# A nanobody against a DUF3303 domain protein

The target is a DUF3303 domain-containing protein from Bacteroidota: MKLTDSCAGFSKLRIQWIYYRFKLRLKTVVMARYLVEVSHSADKIECLRSIQIFLSTGSHFLTNADWGCLDGEHKAWFIMEVDSKDEALRIVPSFYWKDTKITLLNKFKLKEVEELLRQHRV

The starting nanobody has 121 residues: QVQLVESGGGLVQAGGSLRLSCTASGYTISDYAMAWYRQAPGKERELVAAISSSGLTDYADSVKGRFTISRDNTKNTVSLQMDSLKPEDTAVYYCNAWKGYRPRNPGNDFWGQGTQVTVSS

In silico complex, binder last:
């Protein structure tokens, strides 16, 4: 994870410990949320072929993907709750694997963030 | 920089077997997805088999049940076992590696030089 410039005031040891605690919490969760992003060609015919492929699979996730093509963003997105990036990748046809980005998602609660920030100030 | 070297190609009779190997040098393949592509004369290069960095595999329909892709991260190799070979499998086979779970770009998409596979009837 790349630290932002706005974190320059934190001690390196405290920042590492904060990320470690978040990673431990995430690791004890059996399932995690992953954003799957599949890029496709800007060519209109190739875009339609990609949409056709997704809609013609038996996959609930591929048939319900969100598309950005009409906004000039030639990508499809869906979110899965699974136990690994490979489980998310499994439903994507291998033709698209090189054009697929998978991002682990997490949520934060305000109280947790405020507590961690308060500990840093101490 | 990843460099990929294929080996194991050659001439074989229909129904025979070959095992292709692809060895990476200068870097470890543990974070890379790997694939075999092939290109016959006058045809477009096509995906044959792919394996993710953690071992998830997939195959083109034309080779399912006959070809097996595998990786050995300790030897920095990916292999393609080709059984029940047919004349239509004749092509130059290329090893390909890319950093998994990320969009393709030139800085993380590497190709070998290719190895010829010829299947005679």

Numbering runs sequentially along each chain and follows no antibody scheme. The site on the target has a helical part (Lys85, Asp86, Leu89, Arg90, Ser94, Phe95 and Trp97), a loop (Lys98 and Asp99) leading into a strand (Thr100 to Ile102), and a neighboring stretch from Ser39 to Ser41. The nanobody's CDR2 faces the helical part, while CDR3 follows the loop and strand.

All structures and outcomes here come from computation, not from an assay. Each variant is built on the running best and compared with it.

## CDR2 and the middle of CDR3

A50G+S54I changes two CDR2 residues: Ala50, which rests against the target's Trp97, and Ser54, which hydrogen bonds to its Asp86. Computed binding goes down sharply. The variant has no reliable pose, so its contacts cannot be read. Losing a methyl group beside the tryptophan or placing a bulky hydrophobe beside the aspartate could each be responsible.

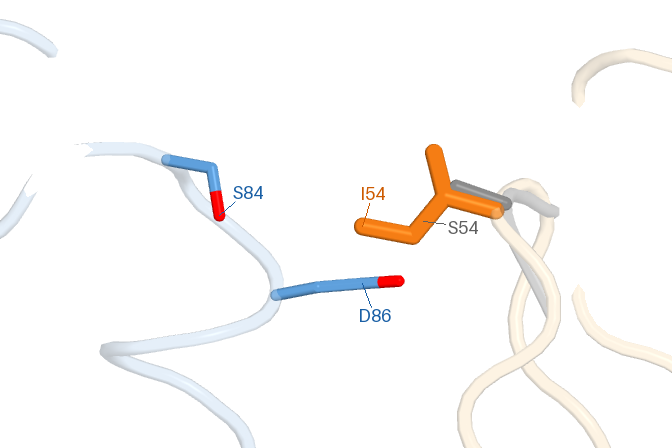
S54I near the target's Ser84 and Asp86, with the variant laid onto the earlier pose; the old side chain is gray, the new one orange and target residues blue. Dashes in these pictures mark polar contacts in a single prediction; the text goes by what most predictions agree on, which may be fewer bonds.

N105S shortens a CDR3 residue that makes no consistent contact with the target. The substitution is predicted to be neutral. Serine finds no partner either, which probably explains the indifference.

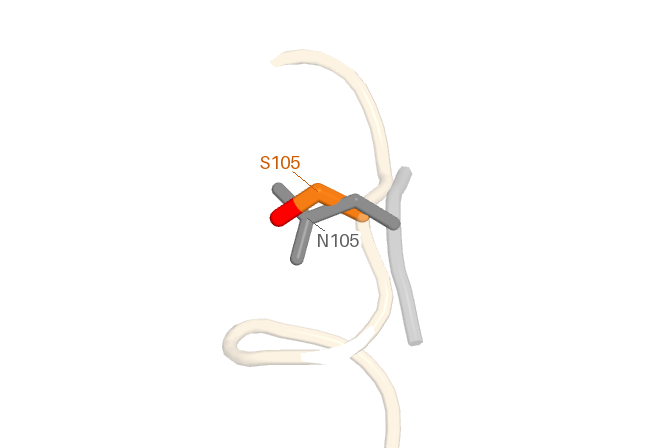
N105S, with no target residue near enough to draw.

Y101G removes a CDR3 side chain that lies against the target's Lys85 and Ile102 and hydrogen bonds to Asp86. The backbone of Tyr101 also pairs with that of Ile102. The change is predicted to be strongly deleterious, and no dependable pose emerges. Glycine could still make a backbone bond, so the likely loss is the ring and hydroxyl that bridge the target's helix and strand.

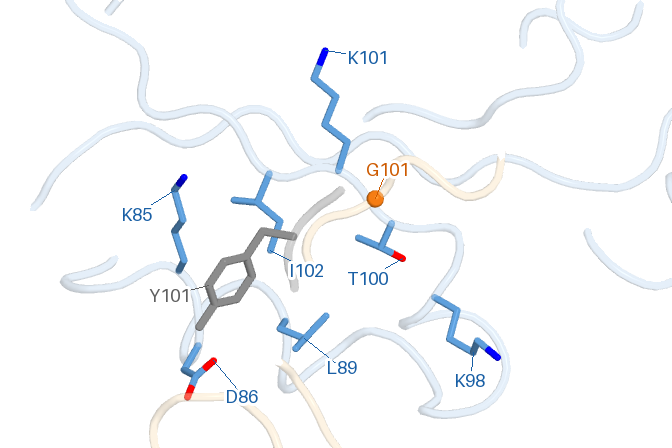
Y101G laid onto the earlier pose, among target residues Lys85, Asp86, Leu89, Lys98 and Thr100 to Ile102.

P103G replaces a CDR3 proline that leans on the target's Lys101. This variant is predicted to bind much more tightly and becomes the running best. Gly103 forms a backbone hydrogen bond with the target's Thr100, a role previously filled by the nanobody's Arg102. Proline has no amide hydrogen and restricts the backbone, so its removal plausibly lets the loop fit the strand better.

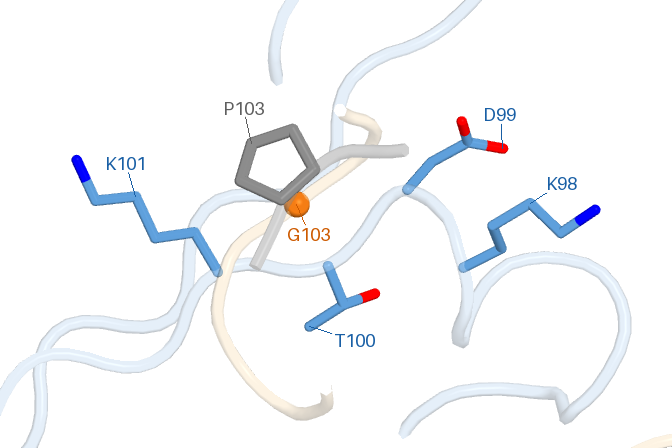
P103G beside target residues Lys98, Asp99, Thr100 and Lys101.

R102Q alters the preceding arginine, which now only grazes the target's Thr100 and Lys101. Computed binding is essentially unchanged, and the substitution is not kept. Glutamine makes the same faint contacts, suggesting that the positive charge contributes little.

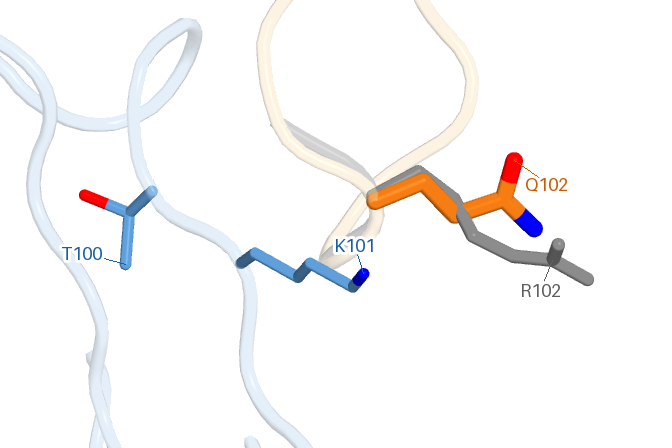
R102Q near the target's Thr100 and Lys101.

## Around the target's Asp86, Trp97 and Lys98

N96G+Y101H combines two CDR3 substitutions. Asn96 hydrogen bonds to the target's Lys98, and Tyr101 spans Lys85, Asp86 and Ile102. The pair is computed to be highly unfavorable. His101 retains the tyrosine's contacts, but Gly96 no longer reaches the target, and the nanobody's Arg104 loses its packing and backbone bond with Lys98. A looser hold on that lysine may be the cause, although the smaller histidine ring could also fit less well.

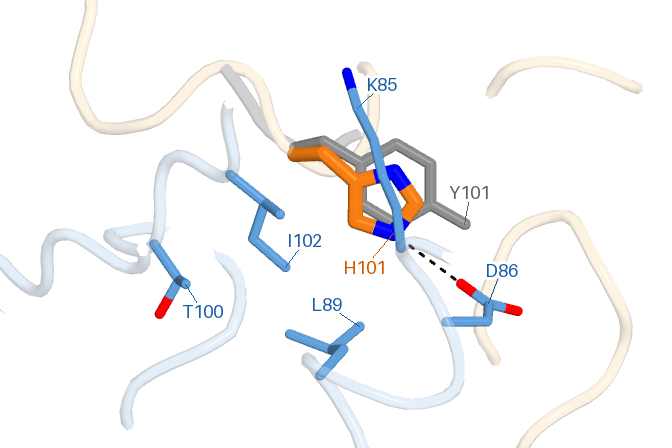
Y101H among target residues Lys85, Asp86, Leu89, Thr100 and Ile102.

L56M+R104K makes a conservative change in each loop. Leu56 nestles among the target's Asp86, Leu89, Arg90 and Trp97, while Arg104 forms a salt bridge with Asp99 and meets Lys98 through packing and a backbone bond. The variant is predicted to bind more weakly. Met56 loses the Asp86 contact, and Lys104 only brushes Lys98 and Asp99. Lysine may be a poor stand-in for arginine's broad guanidinium group, but the methionine could share the blame.

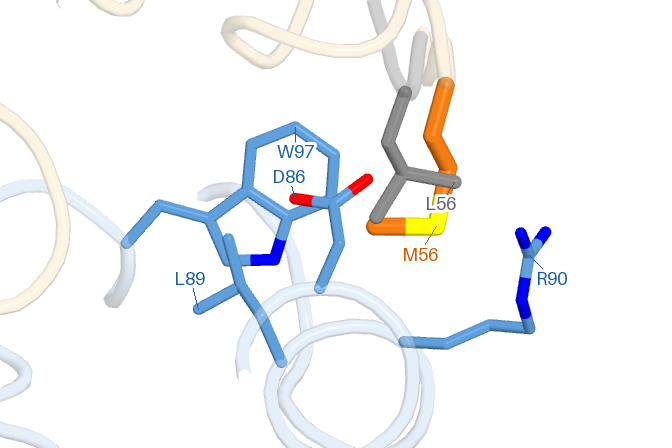
L56M against target residues Asp86, Leu89, Arg90 and Trp97.

S54G removes the CDR2 hydroxyl that hydrogen bonds to the target's Asp86. Computed binding goes up, and Gly54 joins Gly103 in the running best. The glycine hardly touches Asp86, so the contacts do not explain the gain. Perhaps this turn prefers glycine's backbone freedom, while the nanobody's Ser52 and Tyr101 still supply hydrogen bonds to the aspartate.

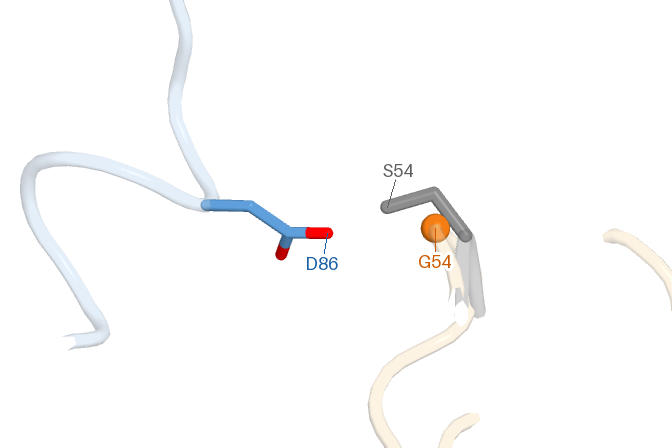
S54G next to the target's Asp86.

L56V+Y101E shortens the leucine in the helical patch and puts an acid in place of the tyrosine bonded to the target's Asp86. This is predicted to impair binding severely. Val56 no longer reaches Leu89, and Glu101 gives up the tyrosine's partners to lie against the target's Lys101. CDR3 shifts, breaking the backbone bond from Gly103 to Thr100, and Arg102 takes over Arg104's backbone bond with Lys98. Repulsion between Glu101 and Asp86 is a plausible driver, though the valine's share is unknown.

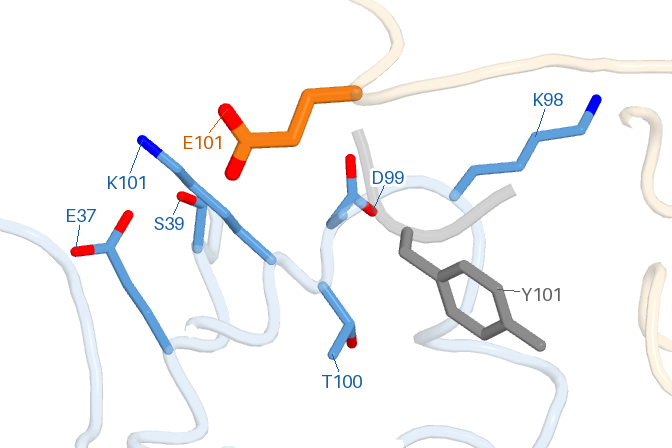
Y101E with the old binder laid onto the new pose, near target residues Glu37, Ser39 and Lys98 to Lys101.

I51L+Y101I swaps a CDR2 isoleucine that only skims the target's Trp97, along with the tyrosine contacting Lys85, Asp86 and Ile102. The combination is computed to be very unfavorable and yields no trustworthy pose. Isoleucine at 101 offers neither a flat ring nor a hydrogen bond donor in its side chain. That reading fits the other losses at this position, but Leu51 may contribute too.

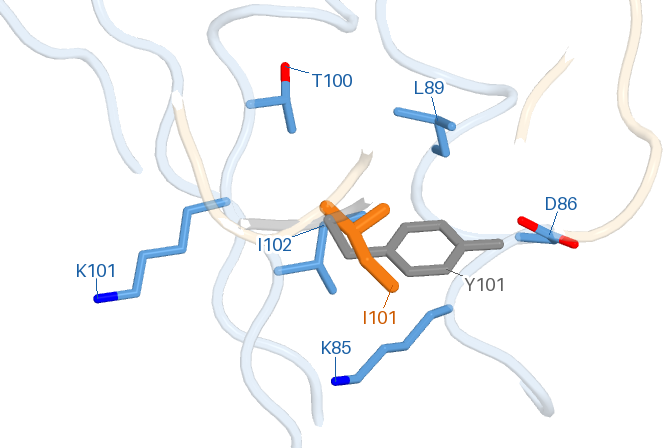
Y101I among target residues Lys85, Asp86, Leu89 and Thr100 to Ile102.

S52R+D58F enlarges two polar CDR2 residues. Ser52 hydrogen bonds to the target's Asp86, while Asp58 hydrogen bonds to Ser94 and sits against Ser94 and Trp97. Computed binding goes down steeply, and the pose becomes too uncertain to interpret. An arginine near an aspartate and a phenylalanine near a tryptophan look attractive on paper, but there may be no room for them, and Phe58 cannot keep the side-chain hydrogen bond.

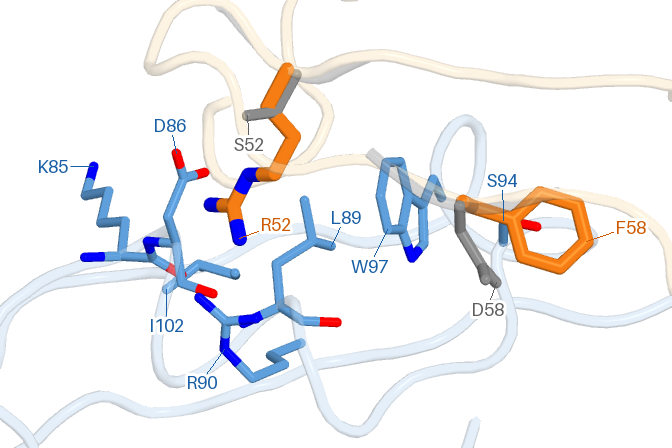
S52R+D58F laid onto the earlier pose, with target residues Lys85, Asp86, Leu89, Arg90, Ser94, Trp97 and Ile102.

## Along CDR3 and back to CDR2

G100N adds a side chain at a CDR3 position with no stable target contact. It is predicted to be neutral and is not carried forward. Asn100 just grazes the target's Leu89, apparently too lightly to matter.

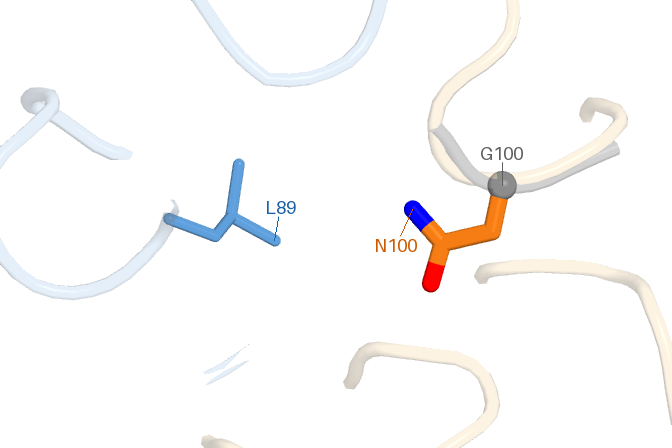
G100N near the target's Leu89.

N96H+G103A changes the asparagine bonded to the target's Lys98 and the glycine whose backbone pairs with Thr100. Computed binding stays about level, so the running best stands. Ala103 keeps the backbone bond and adds contact with Asp99. His96 lies against Lys98 without the hydrogen bond, and the nanobody's Asp109 loses its salt bridge to that lysine. Gains and losses may cancel, but the result fits the idea that position 103 needs an available backbone amide more than glycine itself.

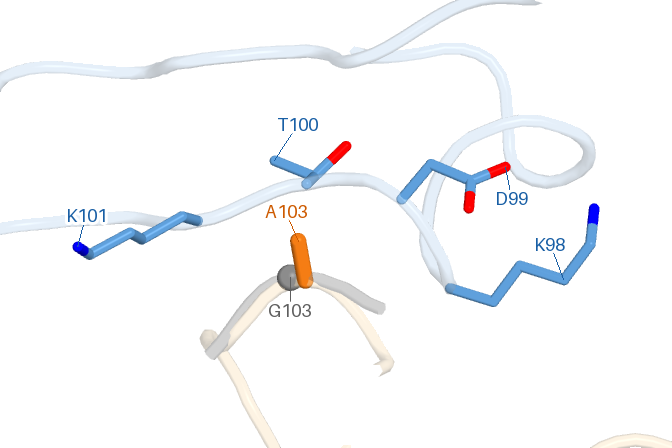
G103A beside target residues Lys98, Asp99, Thr100 and Lys101.

N105S returns, now alongside Gly54 and Gly103, with Asn105 still making no lasting target contact. The predicted effect is again neutral. Ser105 likewise stays clear of the target, and it is not retained.

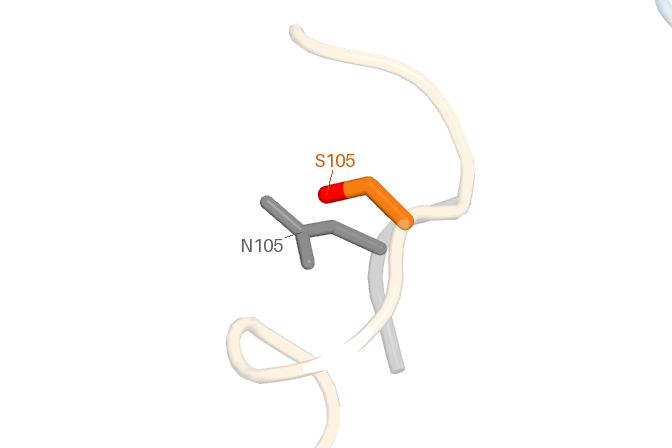
N105S in the updated loop, with no target residue within drawing range.

N105S+P106G pairs that substitution with the removal of a proline that also lacks regular target contact. The pair is predicted to improve binding and becomes the running best. Ser105 now lightly touches the target's Lys101, while Gly106 has no steady partner. The nanobody's Arg104 leaves Lys98 and settles against Ser39, keeping its salt bridge with Asp99. Since N105S alone is neutral, the gain seems to require P106G, by itself or with the serine. A more flexible loop may let the arginine move away from the like-charged lysine.

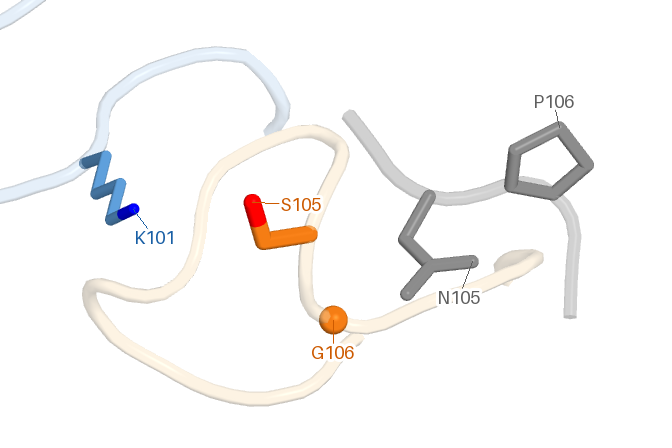
N105S+P106G near the target's Lys101, with the old binder laid onto the new pose.

A50T+R104I enlarges the alanine against the target's Trp97 and replaces the arginine that meets Ser39 and Asp99. The variant is predicted to bind far more weakly. Thr50 still contacts Trp97, but framework residue Leu47 loses the target's Ser94, and Ile104 merely brushes Lys98. The missing salt bridge is a likely cost, as in the Lys104 variant, and crowding by threonine may add to it.

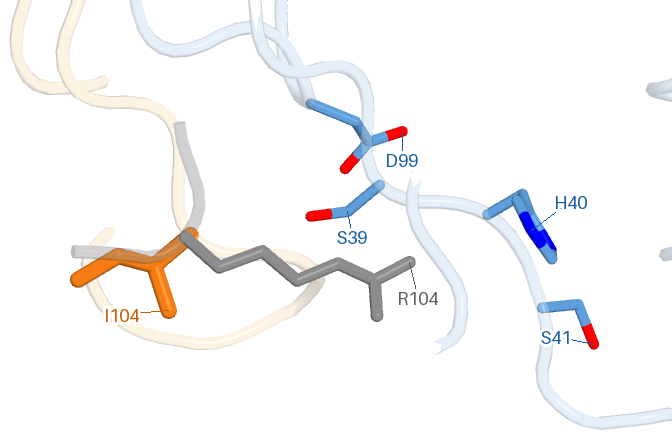
R104I near target residues Ser39, His40, Ser41 and Asp99.

## The resulting interface

The overall best carries S54G+P103G+N105S+P106G. It has a confidently modelled interface and is predicted to bind much more tightly than the starting nanobody.

Its sequence is: QVQLVESGGGLVQAGGSLRLSCTASGYTISDYAMAWYRQAPGKERELVAAISSGGLTDYADSVKGRFTISRDNTKNTVSLQMDSLKPEDTAVYYCNAWKGYRGRSGGNDFWGQGTQVTVSS

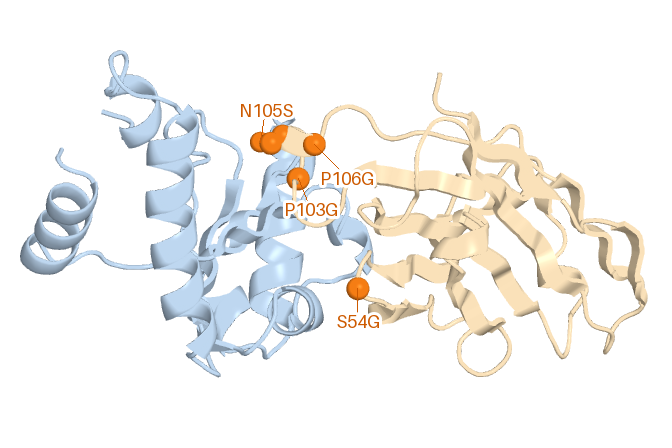
The final complex, with the target pale blue, the binder pale orange and side chains that differ from the start as orange spheres.

Against the target's helical patch, the predictions favor keeping the nanobody's small Ala50 by Trp97, branched Leu56 among Leu89, Arg90 and Trp97, and short polar Ser52 and Asp58 for Asp86 and Ser94. These positions are only changed in pairs, so their individual weights are uncertain. The clearest side-chain preference is Tyr101, which combines an aromatic ring with a hydrogen bond to Asp86; every variant replacing it fares much worse.

Along the target's loop and strand, the predictions favor a small residue with a free backbone amide at nanobody position 103, and arginine at 104 for Asp99. The nanobody's Asn96, Trp98 and Asp109 surround the target's Lys98 in the best design. Glycine is favored at 54 and, together with Ser105, at 106, while positions 100, 102 and 105 tolerate the polar substitutions tried. The predictions argue against proline at 103 and probably 106, bulky additions in CDR2, and giving up either Tyr101 or the Arg104 salt bridge.